Side-chain swaps in a minibinder against ATPase P

The target was ATPase P from Gammaproteobacteria: MRFTIPGQPELDIRHVVFDYNGTIAVDGALIPGVAAQINRFAPQLTFHVITADTYGTVERALQGVACTVHVITGNRQDASKLQYVGQLGKENVLAVGNGNNDKLMLQAAALGIALIQDEGASAHALMAADVVCKSVLDVFEYFATPNRLVATLRN

The starting minibinder was: SIDEAEEAIRAIADGANEEELEKARPIFKAAEDAAFNLLLKAVQEGDDDAEFYLNLYRSLKRIVRHIDYLLRERRRARQ

This is the structural model for those sequences.
């Protein structure tokens, strides 16, 4: 999906990367509407969900959702998220997060979005992002109504 | 400093023509990609230089994006 932004280079978004907790989930529960929106835009965009959950709980919660679940292991979650964005092609990634360990992936992606939802957002994540939204559903509205993103980013 | 070098490079790019920008772009893109790999390695290893590589990567990313913007503007002015 291409966004032509006056005064800025064009964005060619092919991958959307979500953190799970605090981004598409609140208190461990998937936010209503997110599954339907991922499936709505899956023909145009490749969706990814990053989680540290090794128990399979997130994978079960995302059953029937057209996304790739990327389970990260080890003690440097920020590095693992950064590495995944690099593997996908950082120039083609829209990254979405809220936490301290999202900072690097938000800064590395072609577009970083920080969310201020019921779990809040890290100040470091807010300063790292290009755009701040009050809801993950607003991110999907950028795909439905691209002029909202263009208006926010233009000089 | 990195910020001072970026400011100087952007000023030089502002005065460059389309051909000069086209020649410069792959050089700065290769540098941006190299800085990303250095950043990733530094973060993975807990290297104290991770913050320096982050600042370098972000500066090079801004430079490449600025070149892409100027190329688009030069091409539109030619048409």
């Amino acid at each position: 999906m291409r966004f032509t932004i006056p005064g800025q280079p064009e964005l060619d978004i092919r991958h959307v990367v979500f953190d799970y907790n605090g981004t598409i989930a609140v208190d461990g529960a998937l936010i209503p509407g997110v599954a339907a929106q991922i499936n709505r835009f899956a023909p145009q965009l490749t969706f990814h969900v990053i989680t540290a959950d090794t128990y399979g709980t997130v994978e079960r919660a995302l059953q029937g959702v057209a996304c790739t679940v990327h389970v990260i292991t080890g003690n440097r979650q920020d590095a693992s998220k950064l590495q995944y964005v690099g593997q996908l092609g950082k120039e083609n990634v829209l990254a979405v997060g809220n936490g301290n360990n999202d900072k690097l992936m938000l800064q590395a992606a072609a577009l970083g979005i920080a969310l201020i939802q019921d779990e809040g957002a890290s100040a470091h994540a807010l300063m790292a992002a290009d755009v701040v939204c009050k809801s993950v559903l607003d991110v999907f509205e950028y795909f439905a109504t691209p002029n909202r993103l263009v208006a926010t980013l233009r000089n | 400093s990195i910020d001072e070098a970026e400011e100087a490079i952007r000023a030089i790019a502002d005065g460059a023509n389309e051909e000069e920008l086209e020649k410069a772009r792959p050089i700065f893109k290769a540098a941006e990609d190299a800085a990303f790999n250095l950043l990733l390695k530094a973060v993975q290893e807990g290297d104290d230089d991770a913050e320096f590589y982050l600042n370098l990567y972000r500066s090079l990313k801004r430079i490449v994006r600025h070149i892409d913007y100027l190329l688009r503007e030069r091409r539109r002015a030619r048409q």

All structures and effects on binding described here came from computation, and none was measured in an experiment.

The first candidate made the swap L54->V in helix 3 of the starting binder, which served as the parent, the design to beat. L54 had rested against the target's L104 and Q107. With this swap, predicted affinity for the target fell steeply. The binder could no longer be placed reliably, and the leucine was kept. Valine is shorter and less at home in a helix, so it may have failed to reach this patch.

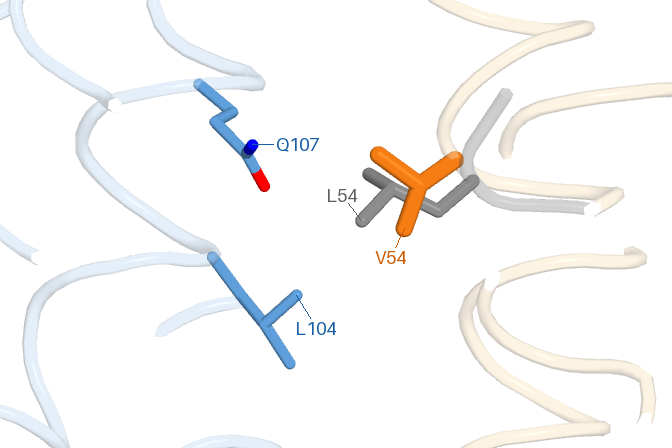
L54->V beside target L104 and Q107, with the old side chain in gray, the new one in orange and the target's residues in blue. Dashes in these pictures mark polar contacts in a single prediction; the text follows the consensus of the predictions, so the two can differ.

In helix 2, F36->H replaced a ring that lay against the target's L82, G86, K90 and A108. In terms of modelled binding, this candidate was badly impaired. It gave no dependable complex and was dropped. Histidine is smaller and more polar than phenylalanine, and was probably a poor cover for this largely nonpolar surface.

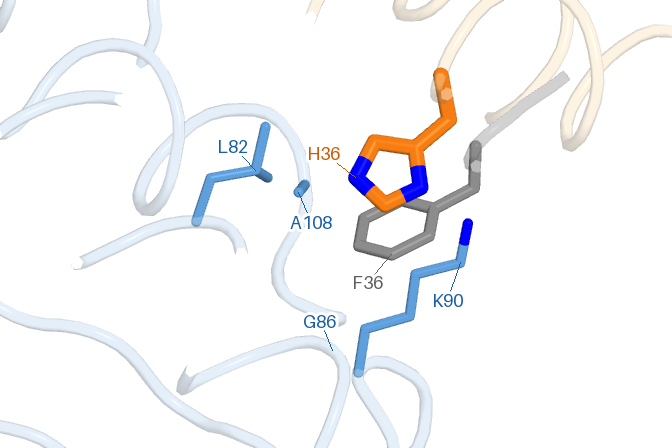
F36->H with target L82, G86, K90 and A108.

Y57->H changed a helix 3 tyrosine that touched the target's K90 and A108 and hydrogen-bonded to the backbone of A108. What the swap did was boost predicted binding, and this candidate became the parent. H57 kept the same neighbors but made its hydrogen bond to target Q107. Elsewhere, binder E32 settled against target K90, and binder Y69 against target P9. The smaller ring may have let the helices sit more snugly.

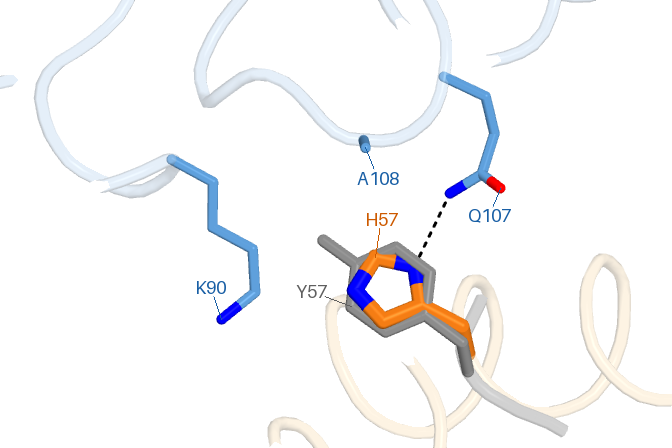
Y57->H with target K90, Q107 and A108.

E22->K reversed the charge of a helix 2 residue that had no lasting contact with the target. When this swap was made, computed binding stayed about where it was. The lysine found no steady partner either, presumably because the position lay away from the interface. The parent kept E22.

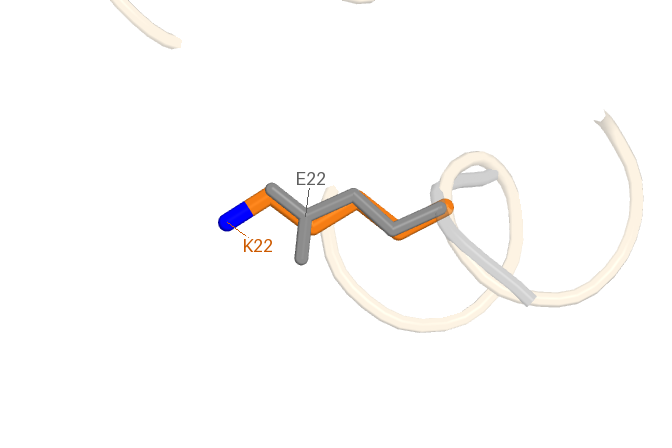
E22->K, with no target residue near enough to be drawn.

The next candidate paired K29->L with E32->K in helix 2. Binder K29 had formed a salt bridge with target E91, and binder E32 with target K90, each also lying near the like-charged member of that target pair. Going by the predictions, the swaps appeared to compromise binding severely, and both were discarded. No trustworthy pose emerged. The charge pattern had probably stopped complementing the target's, although the blame could not be divided between the swaps.

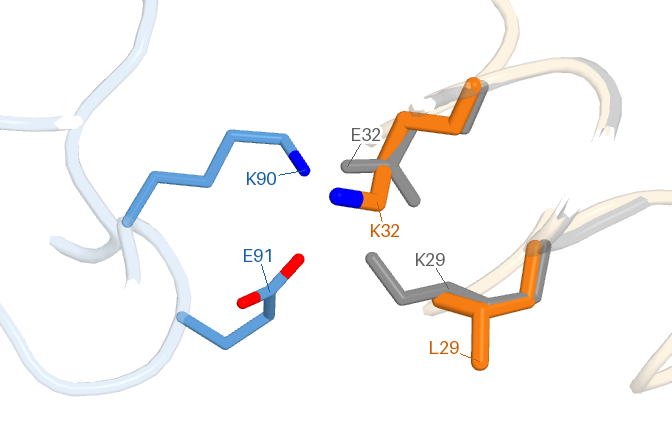
K29->L and E32->K near target K90 and E91, with the variant laid onto the parent's pose.

E32->K was then combined with L40->N, also in helix 2. In the parent, E32 paired with target K90, while L40 leaned on target A79, L82 and Q83. With these swaps installed, the candidate was predicted to be a far inferior binder, with no well-defined position on the target. Either a lysine facing a lysine or a polar amide in place of a greasy contact could have been responsible. Neither swap was kept.

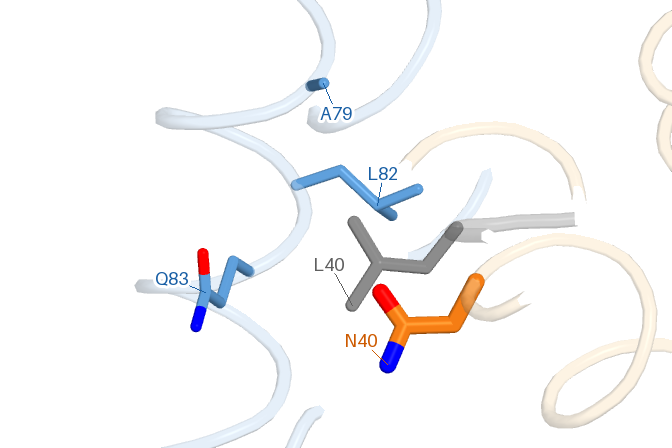
L40->N with target A79, L82 and Q83.

F36->M put a flexible, nonpolar chain where the binder's ring had met target L82, G86, K90 and A108. In this case, expected affinity decreased sharply, and F36 stayed. There was no reliable structure to inspect. Taken with the histidine result, this suggested that the site needed a broad, six-membered aromatic ring, and that greasiness alone was not enough.

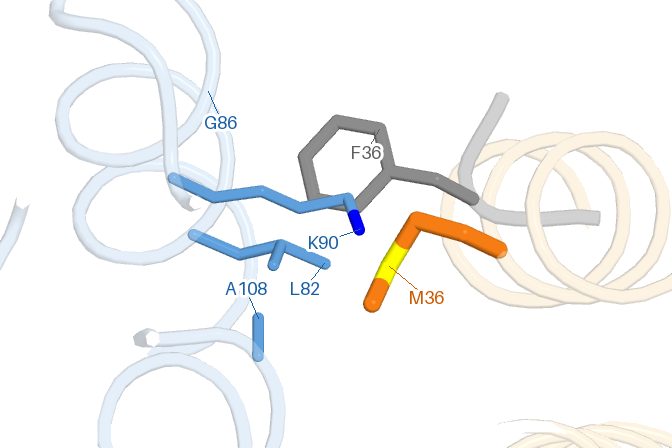
F36->M with target L82, G86, K90 and A108.

Toward the end of helix 3, R72->Y replaced an arginine that, in this parent, formed a salt bridge with target E10. As for predicted binding, the candidate was greatly impaired, and it was set aside. Y72 lay against target P6 and G7, and contacts changed across the interface. Binder Q44 and L54 gained hydrogen bonds to target Q83 and Q107, respectively, and binder R65 gained a salt bridge to target D130. Meanwhile, binder E32, L40 and Y69 lost their packing against target K90, A79 and Q8, respectively. The bulky ring may have nudged the whole binder into a poorer fit.

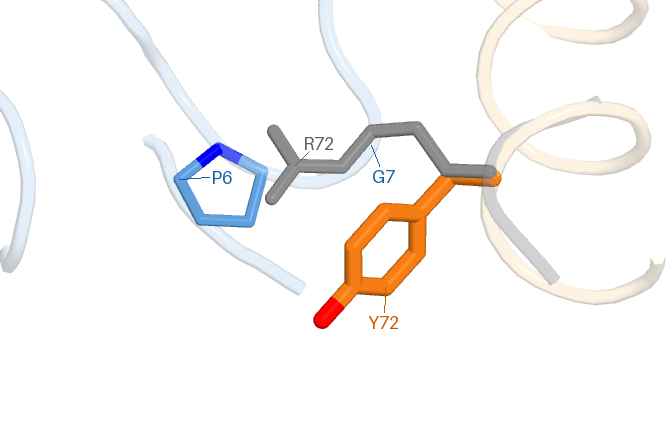
R72->Y with target P6 and G7, with the parent laid onto the new pose.

E32->Q removed the charge from the binder glutamate that paired with target K90, while keeping roughly its shape. The effect was to reduce computed binding, so E32 remained. Q32 still touched K90, but the salt bridge was gone. That attraction was apparently worth more than any relief from repulsion by nearby target E91.

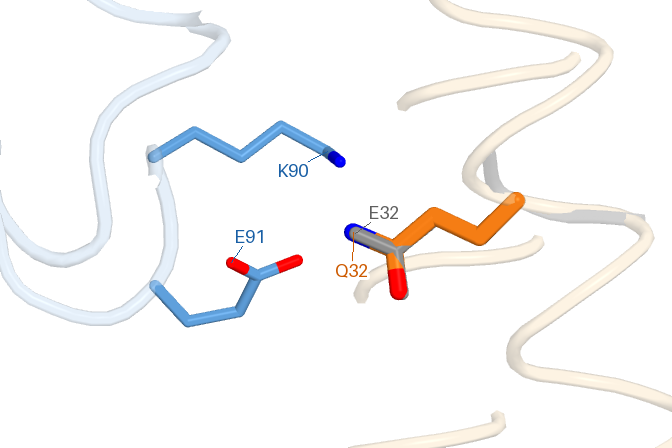
E32->Q with target K90 and E91.

E32->D kept the binder's negative charge opposite target K90 but shortened the side chain by one carbon. Once this swap was made, predicted binding went down a long way, and the candidate was rejected. No convincing pose was found. Alongside the glutamine result, this implied that the position needed glutamate's reach as well as its charge, though aspartate's weaker preference for helices may also have mattered.

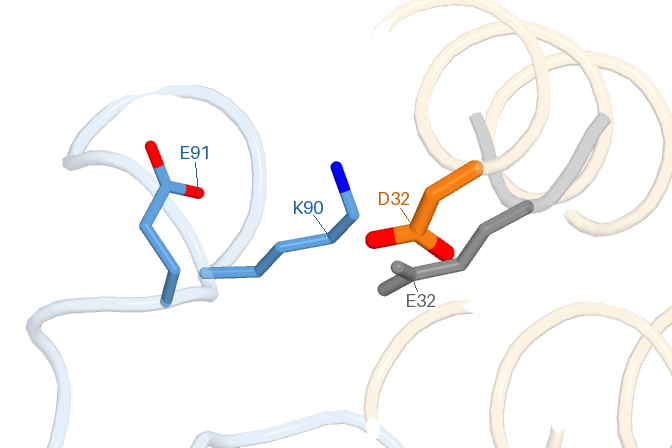
E32->D with target K90 and E91.

Y69->F took the hydroxyl off a helix 3 ring that lay along the target's loop at G7, Q8 and P9. According to the modelling, the swap appeared to be neutral. F69 touched the same residues, suggesting that the ring made the contact and the hydroxyl added little. The parent retained Y69.

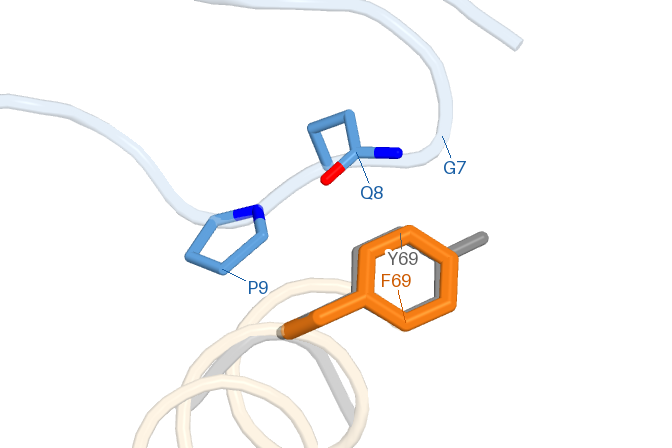
Y69->F with target G7, Q8 and P9.

V43->D altered a helix 2 residue that nestled against target A79 and L104 and made a backbone hydrogen bond to target R76. With aspartate in place, the candidate was expected to be a much poorer binder. Its placement was uncertain, and V43 was kept. Stripping water from a charged group to press it against alanine and leucine was probably too costly, even with an arginine nearby.

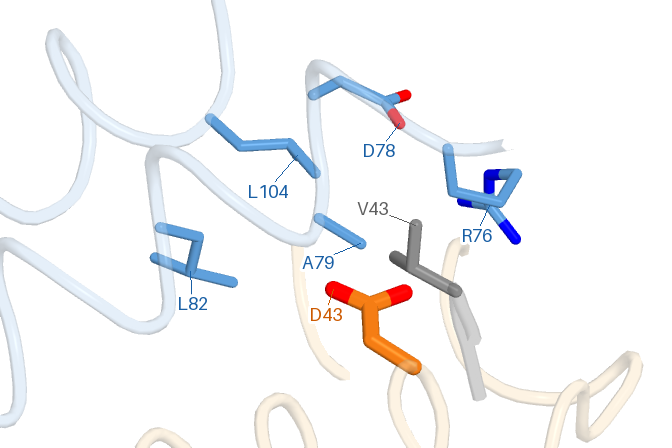
V43->D with target R76, D78, A79, L82 and L104.

R72->Q returned to the binder arginine that paired with target E10. With glutamine there, predicted affinity increased, and this candidate, which also carried H57, became the parent. Q72 rested on target P9 and hydrogen-bonded to the backbone of E10. The salt bridge was evidently dispensable, so its loss alone was unlikely to explain the tyrosine result. A modest polar side chain able to bond to the loop's backbone seemed the better match.

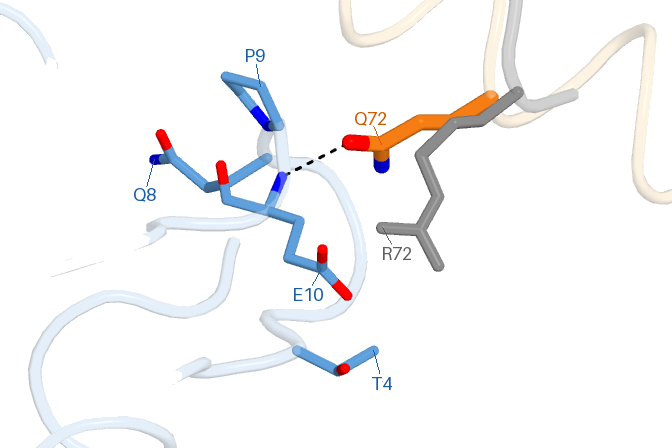
R72->Q with target T4, Q8, P9 and E10.

G46->D added a side chain in a binder loop, where glycine had only grazed target R76. Binding-wise, the candidate was essentially unchanged in the prediction, and it was not carried forward. D46 did form a salt bridge with R76. Such a pair may have gained little in competition with water, or the loss of glycine's flexibility may have offset it.

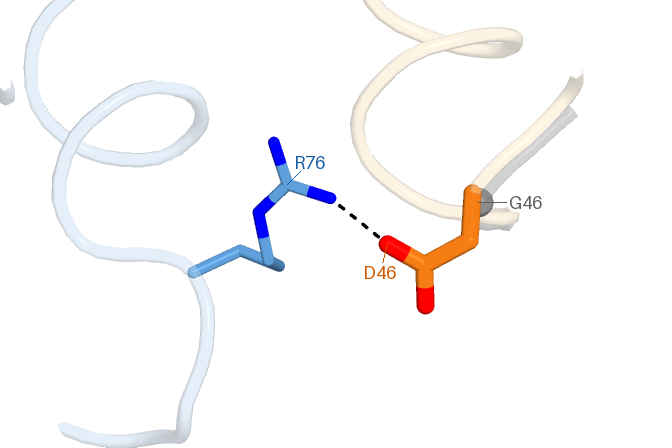
G46->D with target R76.

Another candidate combined F36->Y in helix 2 with L54->Y in helix 3. F36 had covered target L82, G86, K90 and A108, and L54 had met target L104 and Q107. What the pair did was strengthen modelled binding, and both swaps joined the parent. Y36 stayed against L82, G86 and K90, left A108, and hydrogen-bonded to the backbone of L82. Y54 kept the leucine's contacts and extended to target K103, while binder Q72 gained a hydrogen bond to the backbone of target Q8. Preserving the large ring at 36 and lengthening the reach at 54 both made sense beside the earlier losses there, but neither swap was tried alone, so neither could take the credit.

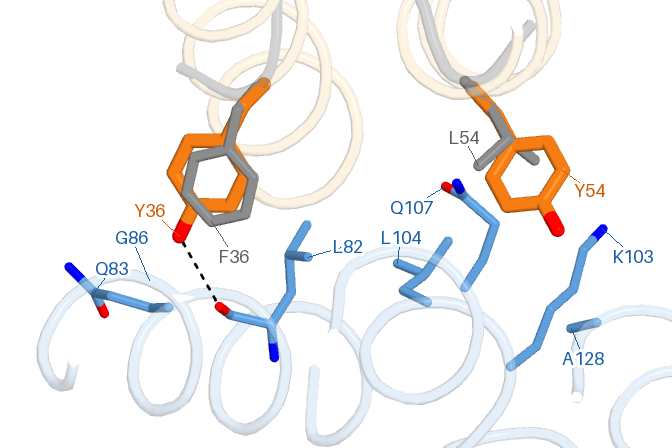
F36->Y and L54->Y with target L82, Q83, G86, K103, L104, Q107 and A128.

E32->L and Q44->H came together in helix 2. E32 had held its salt bridge to target K90, whereas Q44 had only brushed target R76, A79 and Q83. When both swaps were made, computed binding went down, and the parent stood. L32 had no persistent contact with the target, H44 lay against target A79, and binder K29 lost its packing on target E91. The missing salt bridge was a plausible cause, given the other results at 32, but a cost from H44 could not be excluded.

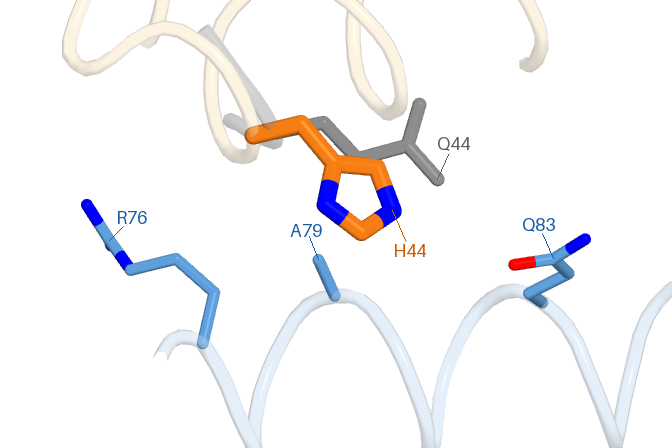
Q44->H with target R76, A79 and Q83.

D68->K reversed a charge in helix 3, at a residue that made only glancing contact with target P9. By the calculations, the swap appeared to make no real difference, and D68 was retained. K68 merely skimmed target P9 and E91, probably too loosely for its charge to count.

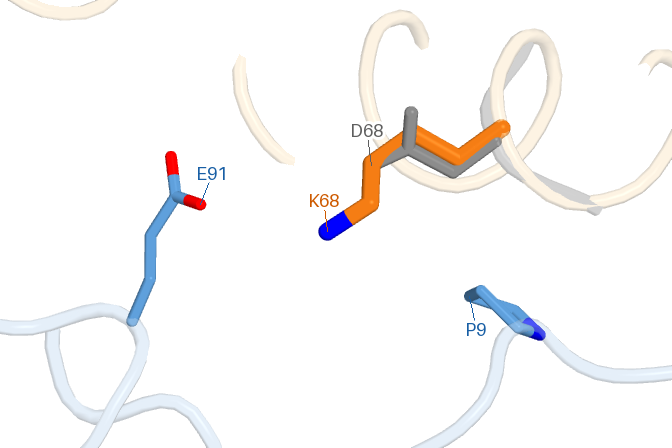
D68->K with target P9 and E91.

K29->A was paired with D68->F. Binder K29 had lain against target E91 in a salt bridge, and binder D68 had sat at the fringe of target P9. With both installed, the candidate was predicted to be a far weaker binder, and it was not adopted. A29 made no lasting contact, while F68 lay on target P9 and E10. Binder E32 also lost its salt bridge to target K90, and binder R65 and Q72 lost their hydrogen bonds to target Q8. Removing the lysine may have loosened the charged patch, or the new ring may have disturbed the fit along the loop.

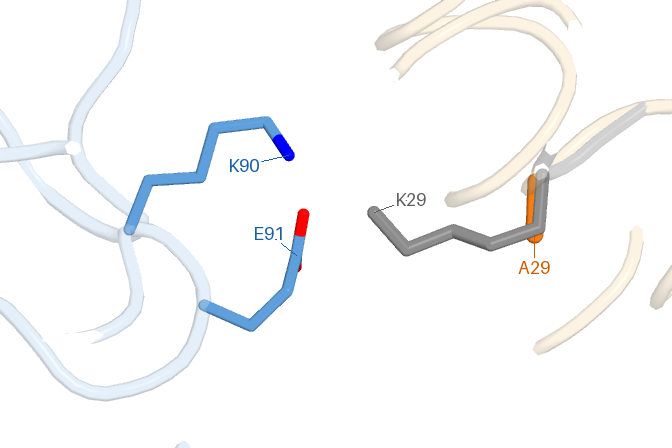
K29->A with target K90 and E91.

The best design overall carried Y57->H, R72->Q, F36->Y and L54->Y. It was predicted to bind far better than the starting binder, with a confidently modelled interface.

Its sequence was: SIDEAEEAIRAIADGANEEELEKARPIFKAAEDAAYNLLLKAVQEGDDDAEFYYNLHRSLKRIVRHIDYLLQERRRARQ

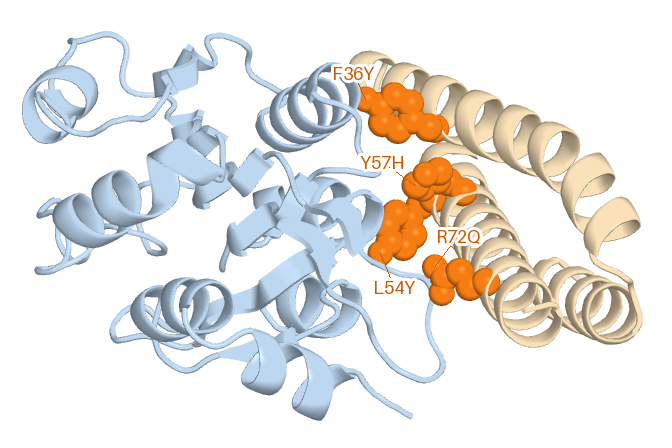
The final complex, with the target in pale blue, the binder in pale orange and the side chains that differ from the start as orange spheres.

The predictions favored a binder that covered the target's helical surface around A79, L82, G86 and L104 with nonpolar and aromatic side chains. That meant phenylalanine or tyrosine at binder position 36, supported by L39, L40 and V43, and a large residue at 54, with tyrosines at 36 and 54 together doing best. Beside this core, histidine was preferred to tyrosine at binder position 57, where it hydrogen-bonded to target Q107, while binder K61 bonded to the backbone of target Q107 and A109.

Opposite the target's K90 and E91, the predictions favored keeping the binder's complementary K29, E32 and D33, with glutamate preferred over everything else tried at 32. Along the target's loop from G7 to E10, either tyrosine or phenylalanine served at binder position 69, and glutamine did best at 72. Predicted binding suffered from histidine or methionine at 36, valine at 54, aspartate at 43, tyrosine at 72 and disruption of the charges at 29 and 32. Charge changes at the binder's outlying positions 22, 46 and 68 brought no predicted gain, even when a new salt bridge formed.